A lone histidine sits on a strand of the binding site, among small nonpolar residues and charged helices. The target is a B12-binding domain-containing protein from Amycolatopsis, and its partner is a 72-residue minibinder. All structures and outcomes here are computed predictions, plausible but unmeasured.

Target: MLVVEFGKPDPAAVALGRALRDDGMEVVHAGPLDTIEQILRTAEQEDPDAVAVLGERPPPDLEQALDPVRVVPVDAGTTPEKAAERLRGGRSHTAGAPSDRVR

Starting binder: MKFREFRTEVNRLINRLLDAGSAEEARRIAGELKELQREFRDLEADSPGVIDLRRRIDYYYDRTQADPGLLR

Folding the sequences together gives this model.
Amino acid sequence: MLVVEFGKPDPAAVALGRALRDDGMEVVHAGPLDTIEQILRTAEQEDPDAVAVLGERPPPDLEQALDPVRVVPVDAGTTPEKAAERLRGGRSHTAGAPSDRVR
Amino acid sequence: MKFREFRTEVNRLINRLLDAGSAEEARRIAGELKELQREFRDLEADSPGVIDLRRRIDYYYDRTQADPGLLR
């Protein structure tokens, strides 16, 4: 997982990274990046499963440029726990689809 | 290969920094980031990847010195 603070620092990035590591994920903190080119270059270097974007909302061009790597915007109102769930995006189990292959 | 080693160590130290339990520990790890940057100072200075990693180090180092509370 790559964590990017787009356009400005975002204090939630630290809490998100901690939540993701607690969930067993490998996290890379890119810090603040200002341009799509910086993000693309970082993703090429780190080869992440997905990119979490905090700070300013990413433009649609970013999602297109990172395809097939997922881009997950994390708005200021999103808790680190909810953001981590979205970043688990391998579509593990959530409510409704019973786990343990329960359902 | 030397770039990949630099990148891997930078990322590892940043994660340790952000998991630090005290401001003193955070400052110590930030110092390790600057030492790592000096150790790899012979990497291609105009390489965009190297520039990105050096900037990343500088950001976390400066934030730790000025306001470690944002790193918690």

Each design mutates the incumbent, the best binder so far, and only improvements carry forward. Residues are the binder's unless marked as the target's.

## Design 1

Would you keep or drop N15->I, P48->R, R56->N and R63->Y?

Result: Drop them; predicted binding suffers. I15 cannot replace asparagine's hydrogen bonds to target R21 and V27. N56 trades a salt bridge with target E46 for backbone hydrogen bonds, and R48 probably repels target R41.

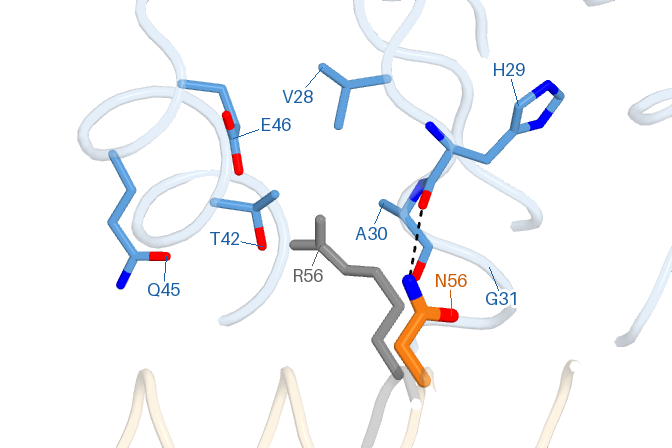
R56->N near target H29, A30 and E46, with the old side chain gray, the new orange and the target blue. In every panel, a dashed line is a polar contact in that particular model; only those that persist from model to model count as bonds in the text.

## Design 2

True or false: R7->H, N15->I, Y60->N and R63->Y would outperform the incumbent.

Result: False; they are predicted to underperform. On helix 1, H7 reduces a salt bridge with target E46 to a hydrogen bond, and I15 again forfeits hydrogen bonds. N60 loses tyrosine's packing against target G31.

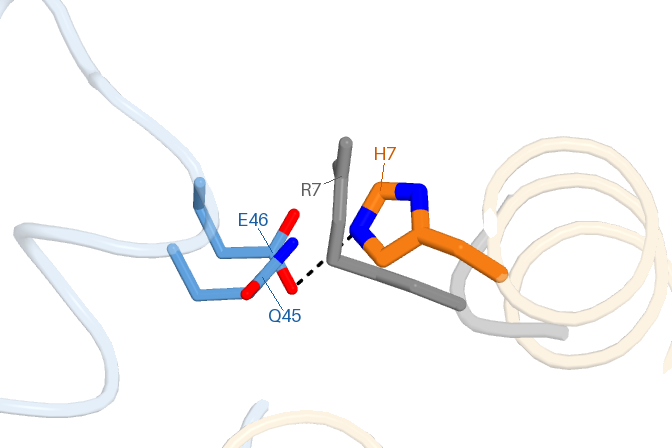
R7->H beside target Q45 and E46.

## Design 3

Would you expect D19->E, G49->N, D52->L and R56->M to loosen the binder's hold?

Result: Yes, the modelled hold loosens greatly. No reliable placement emerges, but uncharged L52 and M56 cannot form helix 3's former salt bridges with target R41 and E46.

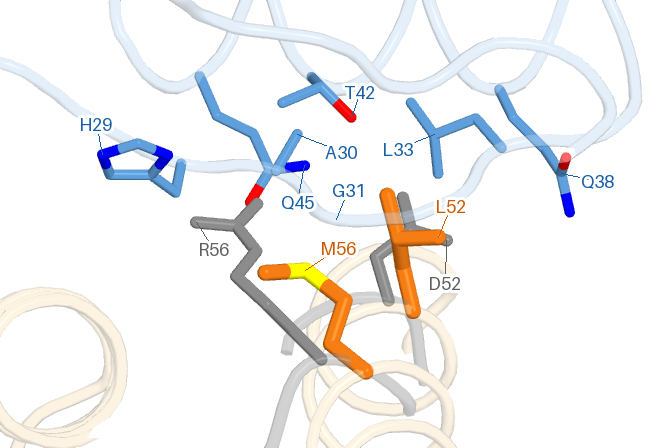
R56->M and D52->L near target A30, Q38 and T42.

## Design 4

What happens to binding with P48->W, G49->Q, R56->A and L71->I?

Result: Predicted binding decreases. W48 and Q49 rest against target Q45, apparently too little compensation for A56 losing the bridge to target E46 and most contact with target A30.

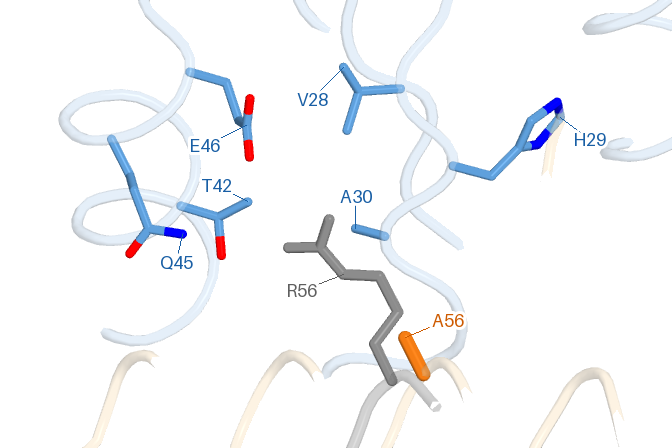
R56->A near target A30 and E46.

## Design 5

Would you keep R56->A, Y59->M, R63->E and R72->L?

Result: Drop them; predicted binding suffers badly. The binder's position is uncertain, though removing the side chains that cover target A30 and P32, R56 and Y59, may contribute.

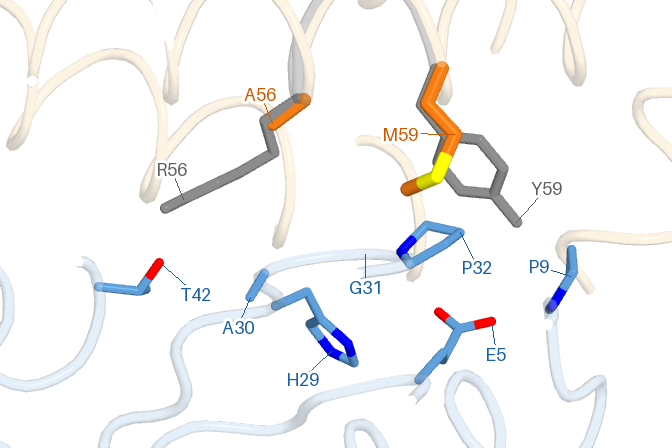
Y59->M and R56->A, overlaid on the earlier pose, near target A30 and P32.

## Design 6

True or false: L18->V, A20->S, L70->Y and L71->F would beat the incumbent.

Result: True, predicted binding improves, and all four carry forward. V18 on helix 1 and the aromatic Y70 and F71 in the tail gather around target V14, with Y70 also reaching target P11. Burying this nonpolar patch plausibly explains the gain.

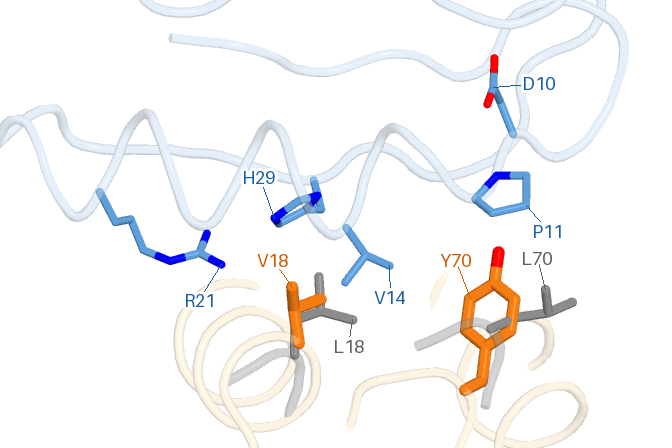
L18->V and L70->Y near target P11, V14 and H29.

## Design 7

Would R7->E, R55->L, Y59->E and R63->H loosen the hold?

Result: Yes, the predicted hold loosens sharply. Without a dependable structure, chemistry suggests that E7 repels target E46 and that E59 poorly replaces a ring lying against target P9 and P32.

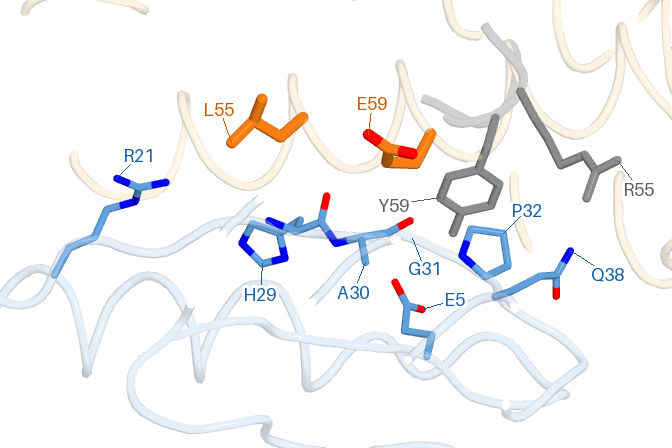
Y59->E and R55->L near target E5, P32 and Q38.

## Design 8

Suppose V18->A, R56->V, F71->L and R72->V go in. What happens?

Result: Computed binding decreases. A18 gives up packing against target V14 and H29, V56 only grazes target A30, and V72 loses a backbone hydrogen bond to target R18. L71 retains phenylalanine's contacts. The smaller side chains probably leave the interface underfilled.

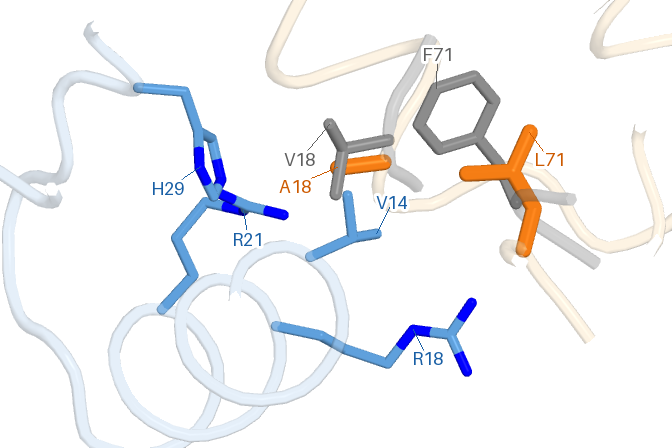
V18->A and F71->L near target V14, R18 and H29.

## Design 9

Keep or drop I14->N, V18->T, Y60->Q and F71->V?

Result: Drop them; predicted binding suffers greatly. N14 swaps packing against target H29 for a hydrogen bond to its backbone. T18 and V71 lose target V14, and Q60 loses target G31, suggesting that these surfaces need nonpolar cover.

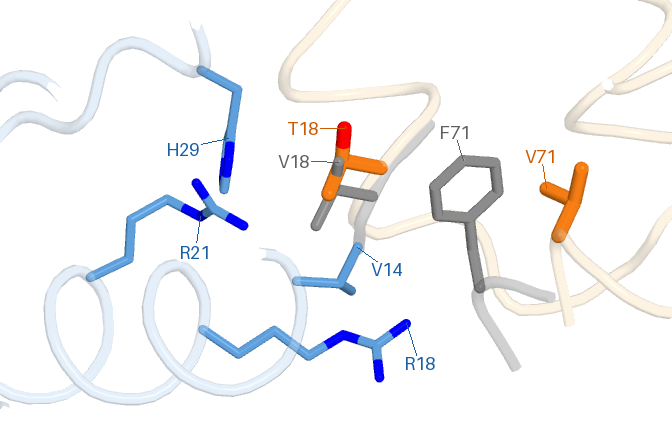
V18->T and F71->V near target V14 and H29.

## Design 10

True or false: T8->R, I14->V, E44->P and G49->S would outperform the incumbent.

Result: True, by prediction, and all four carry forward. On helix 3, S49 supplies a hydroxyl that glycine lacks and hydrogen-bonds to target Q45, a possible source of the gain. Binder V14 still meets target H29, while R8 and P44 make no lasting target contact.

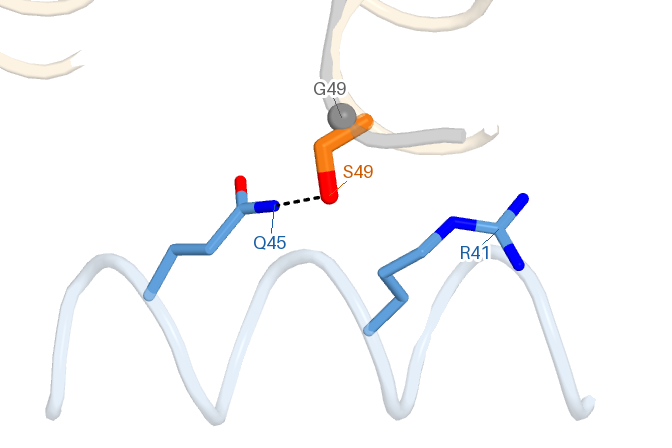
G49->S beside target R41 and Q45.

## Design 11

Would you expect N11->K, G21->Y, Y60->S and F71->D to loosen the hold?

Result: Yes, the modelled hold is far looser. K11 gains a salt bridge with target E26, but target E46 loses its bonds to positions 7 and 11. S60 and D71 also abandon target G31 and V14, which probably suit rings better than small polar groups.

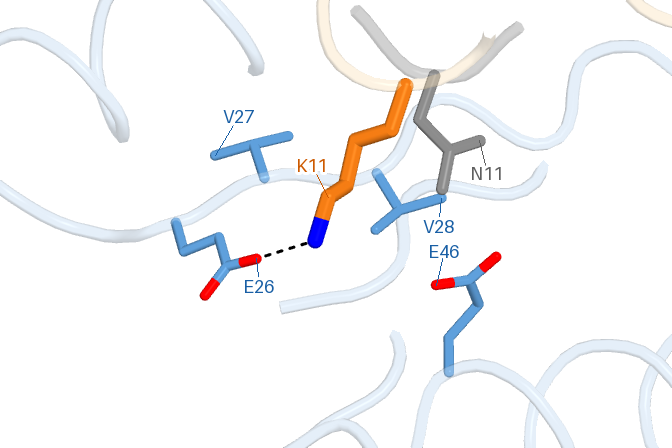
N11->K near target E26, V28 and E46.

## Design 12

What happens to binding with R72->N alone?

Result: Predicted binding increases, and N72 carries forward. Both terminal residues merely brush target R18, so contacts do not explain the gain. Reduced repulsion between positive charges is one possibility.

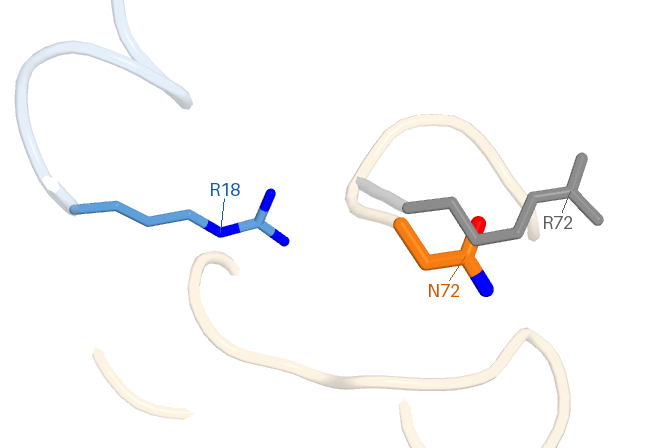
R72->N beside target R18.

## Design 13

Would you keep or drop F3->E, V18->M, D52->Y and Y70->W?

Result: Drop them; predicted binding suffers. The larger M18 and W70 reach additional target residues, but E3 loses packing against target Q45, Y52 loses the bridge to target R41, and W70 leaves target V14. These losses seem to dominate.

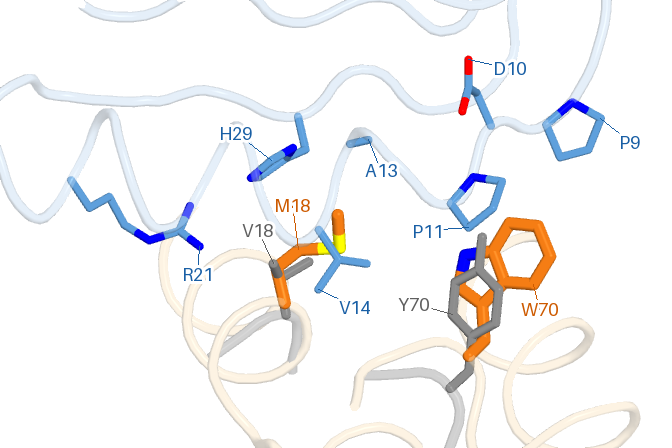
V18->M and Y70->W near target P9, P11, A13 and V14.

## Design 14

True or false: R7->I, S49->N, F71->L and N72->H would beat the incumbent.

Result: False; predicted binding is far weaker. I7 loses the salt bridge to target E46 and the hydrogen bond to target Q45. The other mutated positions keep their contacts, making it the leading suspect, although D19's bridge to target R18 also disappears.

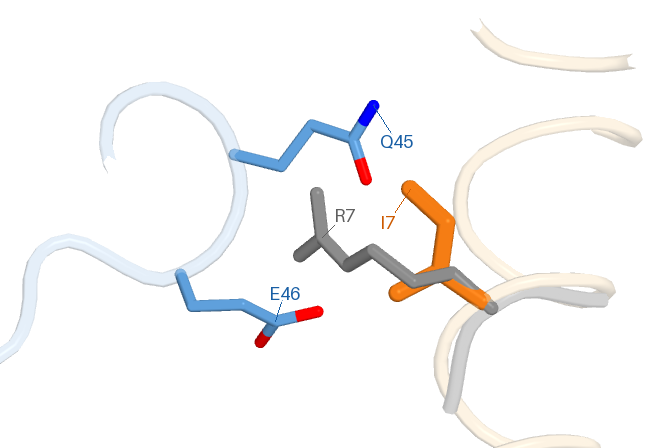
R7->I beside target Q45 and E46.

## Design 15

Would F3->I, R55->S, R63->K and Y70->V loosen the hold?

Result: Yes, the predicted hold loosens. I3 no longer meets target Q45, and V70 misses target P11 and V14, probably because both lack the reach of the rings they replace.

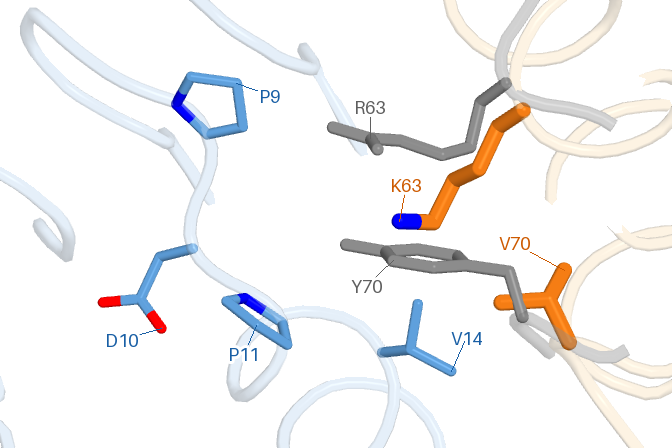
Y70->V and R63->K near target P9, P11 and V14.

## Design 16

Suppose V14->I, V18->F, R55->Q and Y70->A enter the binder. What happens?

Result: Computed binding decreases steeply. A70 loses target P11 and only skims target V14. I14 and F18 keep the same partners, though phenylalanine may crowd a space that valine fits.

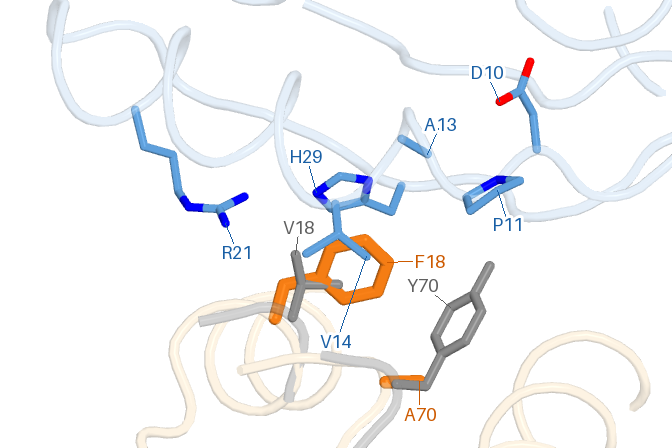
V18->F and Y70->A near target P11, V14 and H29.

## What the target wants

Design 12 is the best overall, with far better predicted binding than the start. It carries T8->R, I14->V, L18->V, A20->S, E44->P, G49->S, L70->Y, L71->F and R72->N.

Final binder: MKFREFRREVNRLVNRLVDSGSAEEARRIAGELKELQREFRDLPADSPSVIDLRRRIDYYYDRTQADPGYFN

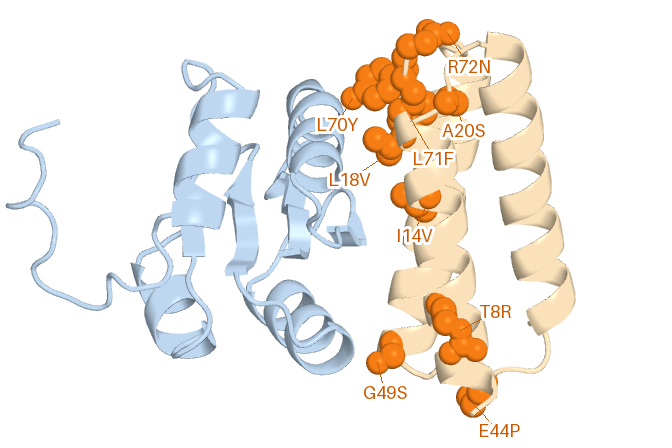
The final complex, with the target pale blue, the binder pale orange and mutated side chains as orange spheres.

The predictions favor compact nonpolar residues at binder positions 14 and 18 against target H29, and aromatic Y70 and F71 over the target's P11 and V14 patch. Rings also serve at F3, Y59 and Y60, against target Q45, P32 and G31 respectively.

They also favor matched charges: R7 with target E46, D19 with target R18 and R21, and D52 with target R41. N11, N15 and S49 supply hydrogen bonds, R56 lies along target A30, and neutral asparagine is preferred to arginine at position 72.

They disfavor shrinking the interface rings, putting polar groups on the nonpolar patch, removing R7 or R56, and bringing like charges together. Only R72->N is tested alone, so the other preferences are inferred from grouped mutations.